# Side-chain swaps in a nanobody against a YcfA family protein

Target, a YcfA family protein from the Parcubacteria group: MHSKLHSITARKLEKALLKDGFFVAHQRGSHKMFVKNNCVVILPMHDPSDSFRRKTLKNILDQASWTEEYLIDLIK

Starting nanobody (VHH): QVQLVESGGGVVQAGGSLRLSCAASGSTDNIVRMAWYRQAPGNVRRLVAAINTVDGIPNYEDSVRGRFTISRDNAENTVSLQMNSLKPEDTAIYYCNVILLNLRRYRVSDSWGQGTQVTVSS

The two are predicted to dock like this:
């Protein structure tokens, strides 16, 4: 399961956020802020080779209130 | 803090038109979305139309698309809802809503108007 999220790109995460009803509320440089209800998700868009893959993905899932399974279904 | 003042509700015949207006005052710099919701008797409050302040792109619930137009006056932080071809099923309390983004805390909050009644009679 988490193997499908191995090396997930910021572009795919952005598409998933938009599909789940988030909107872009603000952009500062290479960071986009997505909002849905009370949730704010901050997506760094400039460094896809960073170690943010696992730890950063966990933070994004927590911010969005997503499980890994929910994200996998969004990106299918 | 943001205060919302709604106007334009009333009673109108089916096929008629109304224009709702909502003026935001106070700490309005961080408003990122302005919207209209409605709540019919016995139902939950539902989104009717919204407009994002970043790009100005409107978005509509399917049942009002083509009949309602949301617009924003940037100079006065006012959002309006032009409602044309009104139907009895549009009868509801209409609420203005804004979303604020706190850039220092990365938190959102919202404010609601008190609601304005729209009644569409046959």
């Amino acid at each position: 399961m988490h193997s499908k999220l191995h090396s997930i790109t910021a572009r795919k995460l952005e598409k998933a956020l938009l599909k789940d009803g988030f909107f872009v509320a603000h952009q500062r440089g290479s960071h986009k802020m997505f909002v849905k209800n009370n949730c704010v998700v901050i997506l760094p868009m400039h460094d896809p080779s960073d170690s943010f893959r696992r730890k950063t993905l966990k933070n994004i899932l927590d911010q969005a209130s997503w499980t890994e399974e929910y994200l996998i279904d969004l990106i299918k | 803090q943001v205060q919302l003042v709604e106007s334009g509700g009333g009673v109108v015949q089916a096929g008629g038109s109304l224009r709702l207006s909502c003026a935001a005052s106070g700490s309005t710099d961080n408003i990122v979305r302005m919207a209209w919701y409605r709540q019919a008797p016995g139902n939950v409050r539902r989104l009717v139309a919204a407009i994002n302040t970043v790009d100005g792109i409107p978005n509509y619930e399917d049942s009002v698309r083509g009949r309602f137009t949301i617009s924003r006056d940037n100079a006065e932080n006012t959002v309006s809802l032009q409602m044309n071809s009104l139907k009895p099923e549009d009868t509801a309390i209409y609420y203005c809503n804004v979303i604020l983004l706190n850039l220092r805390r990365y938190r959102v909050s919202d404010s609601w108007g008190q609601g304005t009644q729209v009644t569409v009679s046959s």

The site lies mostly on the target's strands, where hydrophobic F23, V24, A25, M33, V35, V40 and I42 sit alongside polar H26 and Q27, with N37 and N38 in a loop. Initially, the nanobody's CDR1 and CDR2 meet target F23 and A25, while CDR3 spreads over F23, H26, M33, V35, N38 and I42.

Every structure and binding effect here comes from computer prediction, not measurement. Numbering is sequential along each chain and follows no antibody scheme. Each candidate makes swaps in the template, the best nanobody so far.

## V32L

Q: What happens when valine 32 in CDR1 becomes leucine?

A: Computed binding goes down. The valine rests against target F23 and A25, whereas the leucine candidate cannot be placed reliably. The longer side chain may not fit.

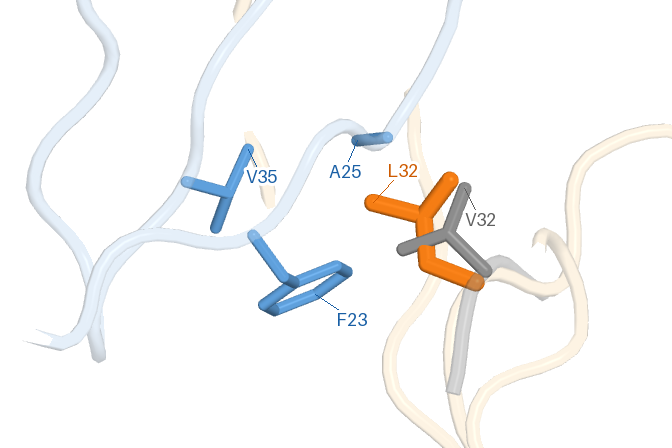
V32L beside target F23, A25 and V35, with the old side chain gray, the new one orange and target residues blue. Dashes in these pictures mark polar contacts in a single prediction; only those that persist from model to model count as bonds in the text.

## L103F

Q: How does phenylalanine fare at CDR3 position 103?

A: Predicted binding is about the same, so the template stays. Leucine touches target H26 and M33, while phenylalanine keeps only H26. The ring seems tolerated without adding anything.

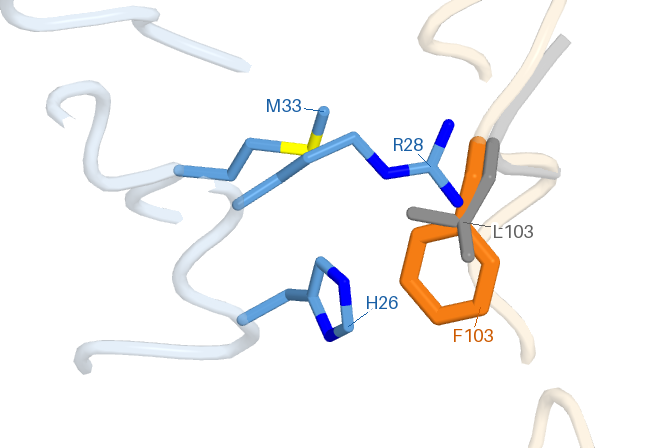
L103F with target H26, R28 and M33.

## V108Y

Q: What does tyrosine do at CDR3 position 108?

A: It is predicted to weaken binding. Valine lies against target V35 and N38, but no dependable arrangement emerges with tyrosine, possibly because its ring needs more room.

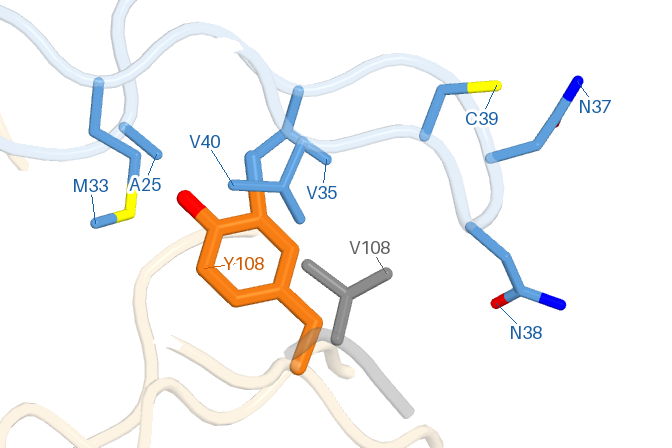
V108Y near target V35, N37, N38 and V40.

## L101D

Q: What if aspartate replaces leucine 101 in CDR3?

A: Computed binding falls sharply. Leucine sits against target M33, and the aspartate candidate has no trustworthy placement. A short, charged side chain is probably a poor partner for nonpolar methionine.

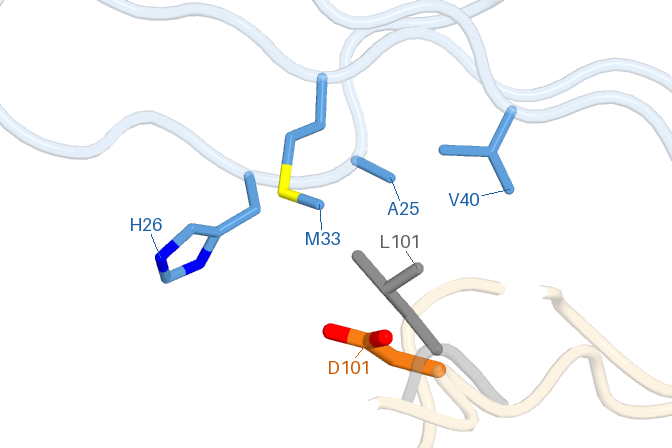
L101D laid onto the template's pose, with target A25, H26, M33 and V40.

## V54L

Q: How does leucine compare with valine at CDR2 position 54?

A: Computed binding goes up, and this candidate becomes the template. Valine touches target A25, while leucine reaches V24. Binder N52 also trades its contact with target F23 for a hydrogen bond to the V24 backbone. Either the longer hydrophobic reach or that bond could contribute.

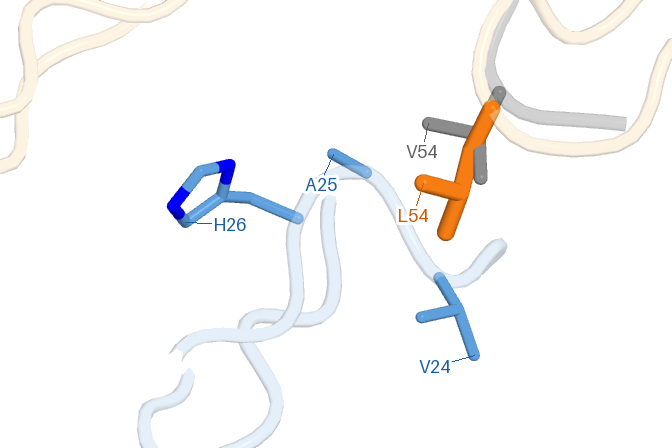
V54L beside target V24, A25 and H26.

## P58T + L103V

Q: What comes of pairing threonine at CDR2 position 58 with valine at CDR3 position 103?

A: The pair is predicted to strengthen binding, and both swaps enter the template. Position 58 has no lasting target contact before or after, and valine 103 meets target H26 and M33 as leucine does.

Elsewhere, binder N52 returns to target F23 and loses its backbone hydrogen bond, binder L101 gains target V35, and binder V108 loses a contact with target V40. These shifts offer no clear explanation, and neither swap can be credited alone.

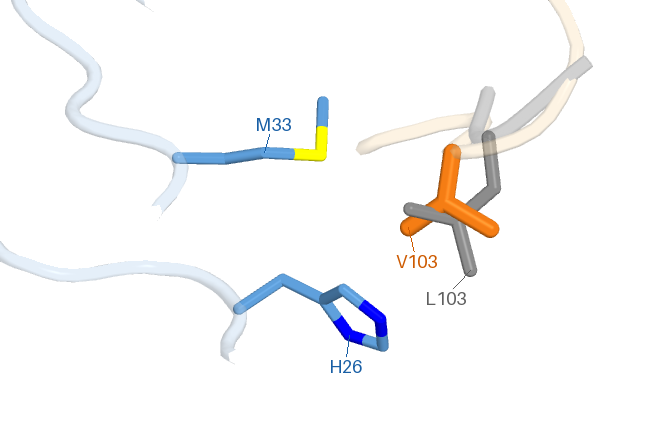
L103V with target H26 and M33.

## L54D

Q: What is the effect of aspartate at CDR2 position 54?

A: Predicted binding drops steeply. In this template, leucine covers target V24, A25 and H26, whereas aspartate only grazes A25. Lost packing and the cost of drawing a charge away from water are likely causes.

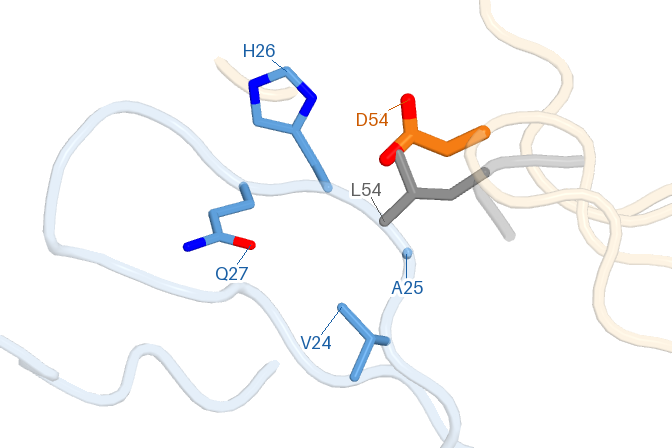
L54D near target V24, A25, H26 and Q27.

## Y106A

Q: What happens when tyrosine 106 in CDR3 becomes alanine?

A: Computed binding rises, and the swap is carried forward. Tyrosine presses on target M33 and I42, while alanine merely brushes M33, V40 and I42. Binder V108 picks up target N38, and binder L101 loses target V35. Lighter contact does not itself explain the gain, but removing the ring may let the loop settle more comfortably.

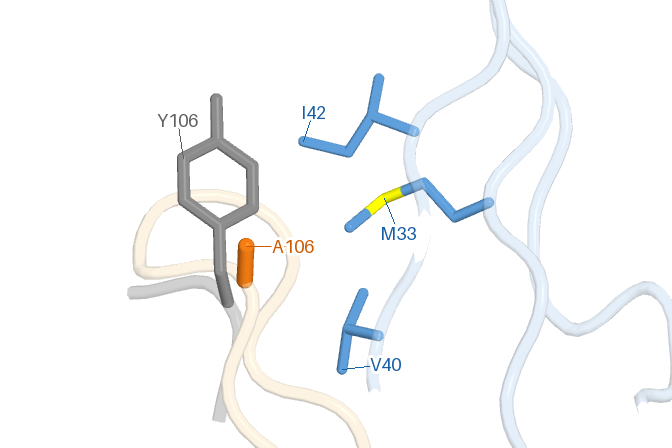
Y106A beside target M33, V40 and I42.

## L54Y + L101V

Q: How do tyrosine at CDR2 position 54 and valine at CDR3 position 101 fare together?

A: They are predicted to weaken binding greatly. Tyrosine keeps leucine's contacts with target V24 and H26, and adds packing and a hydrogen bond to Q27. Valine 101 retains target M33 but loses V40. That shorter reach may outweigh the new bond, though the pair leaves the cause unresolved.

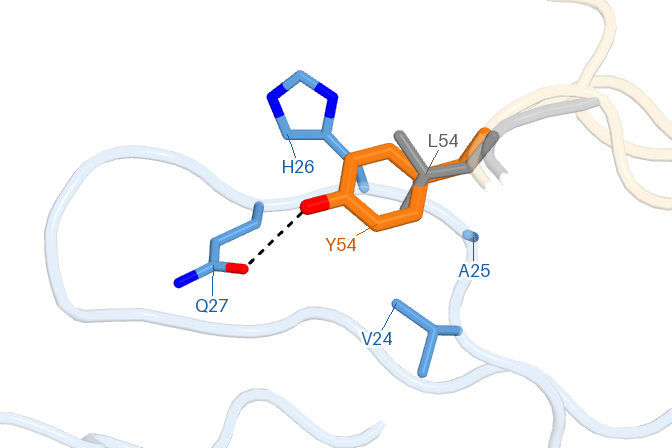
L54Y with target V24, A25, H26 and Q27.

## L101K

Q: What does lysine do at CDR3 position 101?

A: Computed binding goes far down. Leucine contacts target M33 and V40. Lysine keeps M33 but leaves V40 for H26, where it packs and forms a hydrogen bond, while binder V103 loses target M33. The bond apparently cannot repay the cost of a charge on this hydrophobic patch.

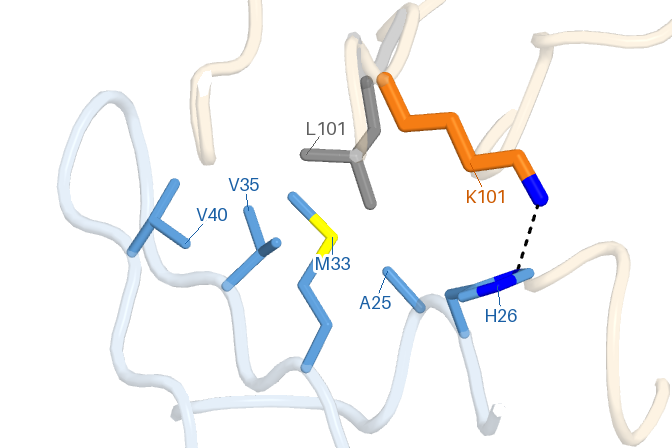
L101K near target H26, M33 and V40.

## L101G

Q: What if CDR3 position 101 becomes glycine?

A: A large loss of binding is predicted. Leucine's contacts with target M33 and V40 vanish, and glycine makes no persistent ones of its own. It may also loosen the loop. Charge alone therefore seems unable to explain this position's sensitivity.

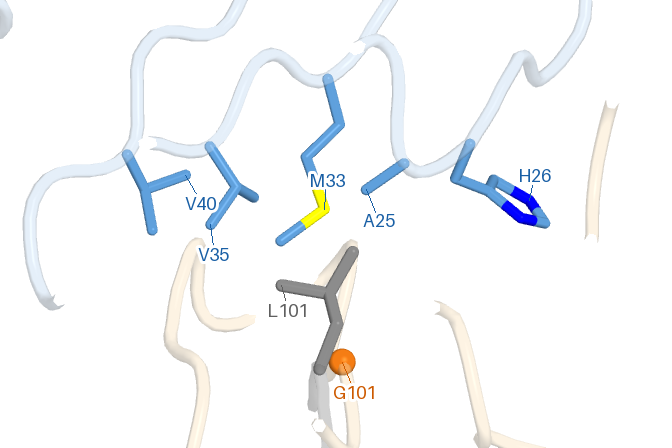
L101G beside target M33, V35 and V40.

## A106W

Q: How does tryptophan compare with alanine at CDR3 position 106?

A: It lowers computed binding substantially. Where alanine skims the surface, tryptophan lies against target H26, R28, M33 and I42. Binder L101 gains target H26, but binder V103 loses target M33. Since alanine also outperforms tyrosine, bulk here plausibly disturbs neighbouring packing.

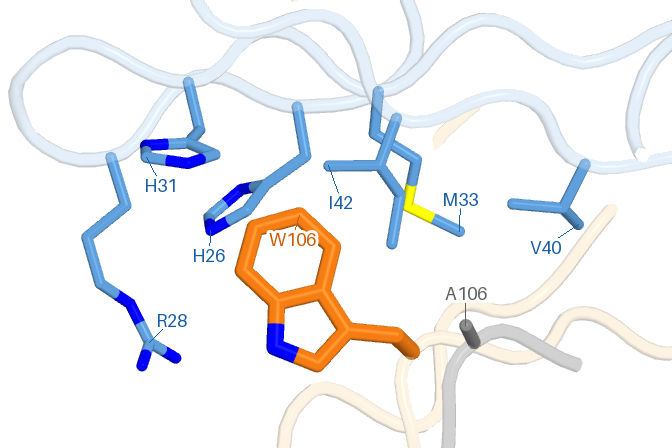
A106W with target H26, R28, M33 and I42.

## R33K

Q: What follows from exchanging arginine 33 in CDR1 for lysine?

A: Computed binding holds roughly steady, and the template keeps arginine. Both long, positive side chains lean on target F23, which may make them interchangeable. Elsewhere, binder I99 loses target F23, while binder L101 and A106 gain target V35 and V40, respectively.

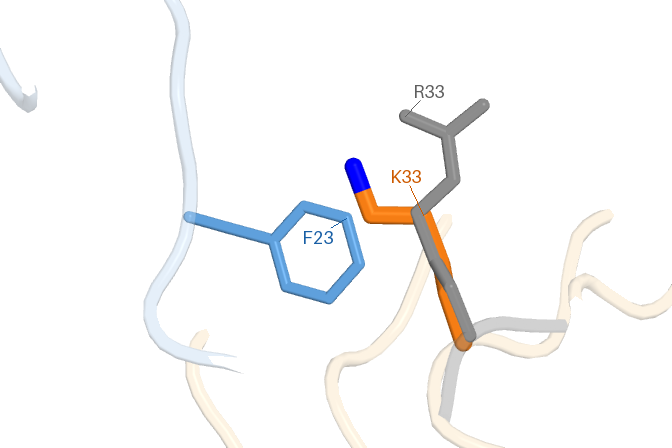
R33K beside target F23.

## V32Y

Q: How does tyrosine fare at CDR1 position 32?

A: Binding is predicted to be much weaker. Valine fits against target F23 and A25, but the tyrosine candidate finds no reliable position on the target. Together with the leucine result, this suggests a tight space.

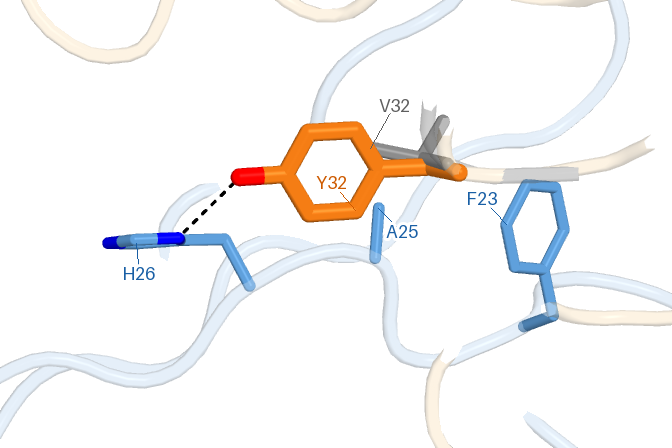
V32Y near target F23, A25 and H26.

## N52A + L54F

Q: What happens with alanine at 52 and phenylalanine at 54, both in CDR2?

A: Predicted binding hardly changes, leaving the template as it is. Asparagine rests on target F23, whereas alanine only brushes F23 and V24. Phenylalanine extends leucine's coverage of target V24 and H26 to A25 and Q27. A gain may offset a loss, or both swaps may be neutral.

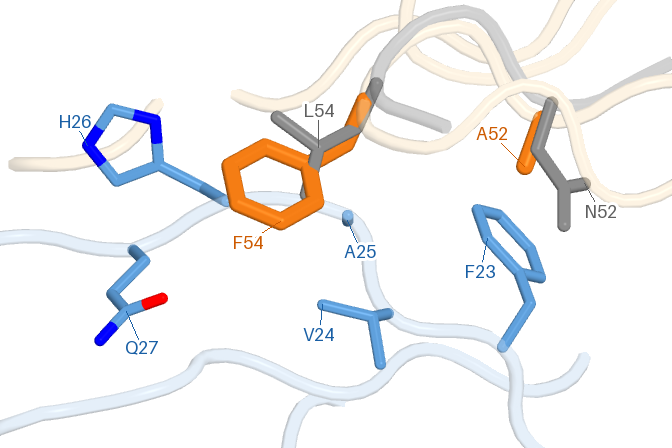
N52A + L54F with target F23, V24, A25, H26 and Q27.

## L101D in the current template

Q: What does aspartate do at CDR3 position 101 now that binder V103 and A106 are nearby?

A: Computed binding again plunges. Leucine here touches target M33 and V40, while the aspartate candidate cannot be positioned with confidence. The preference for a hydrophobic side chain appears to survive the surrounding swaps.

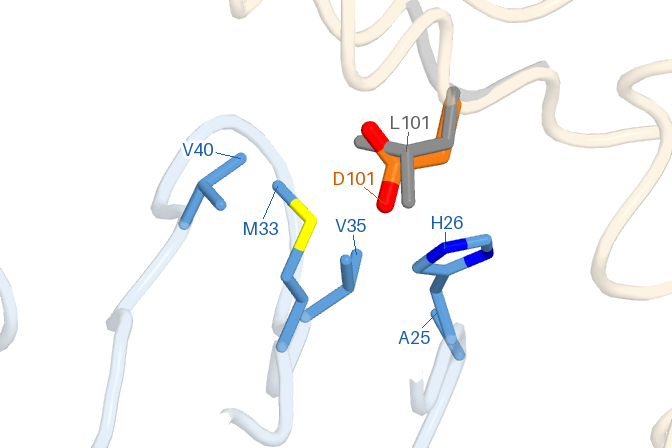
L101D laid onto the template's pose, with target M33, V35 and V40.

## The resulting design

The best design carries V54L + P58T + L103V + Y106A. It is predicted to bind far better than the starting nanobody, with moderate confidence in the modelled interface.

Final sequence: QVQLVESGGGVVQAGGSLRLSCAASGSTDNIVRMAWYRQAPGNVRRLVAAINTLDGITNYEDSVRGRFTISRDNAENTVSLQMNSLKPEDTAIYYCNVILLNVRRARVSDSWGQGTQVTVSS

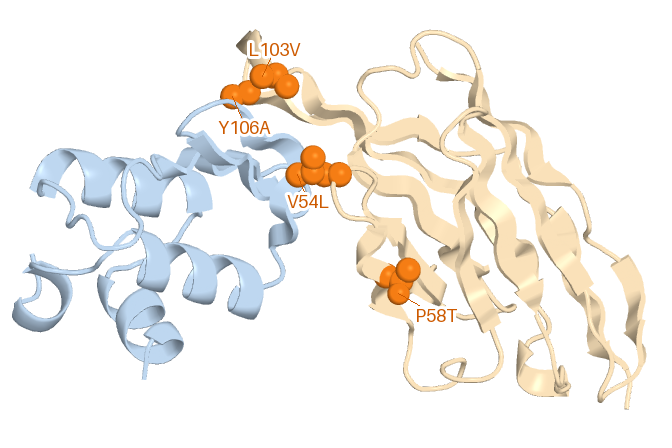
The whole final complex, with the target pale blue, the binder pale orange and side chains that differ from the start as orange spheres.

## What this target wants from a binder

The predictions favor hydrophobic side chains sized to fit the target's strands. Binder L101, on target M33 and V40, is the clearest case, as every candidate replacing it fares much worse. Compact valines are preferred at binder position 32, against target F23 and A25, and at 108, against target V35 and N38. Leucine suits position 54, over target V24 and H26, where phenylalanine is also tolerated alongside N52A.

Binder V103, adopted together with T58, covers target H26 and M33. Binder R33, N52 and I99 gather around target F23, with lysine an acceptable alternative at 33. Position 106 does best with a small side chain.

The predictions argue against charge or shortening at binder position 101, aspartate at 54, larger residues at 32, and bulky aromatics at 106 or 108. Extra contacts or a new hydrogen bond do not by themselves mean stronger computed binding.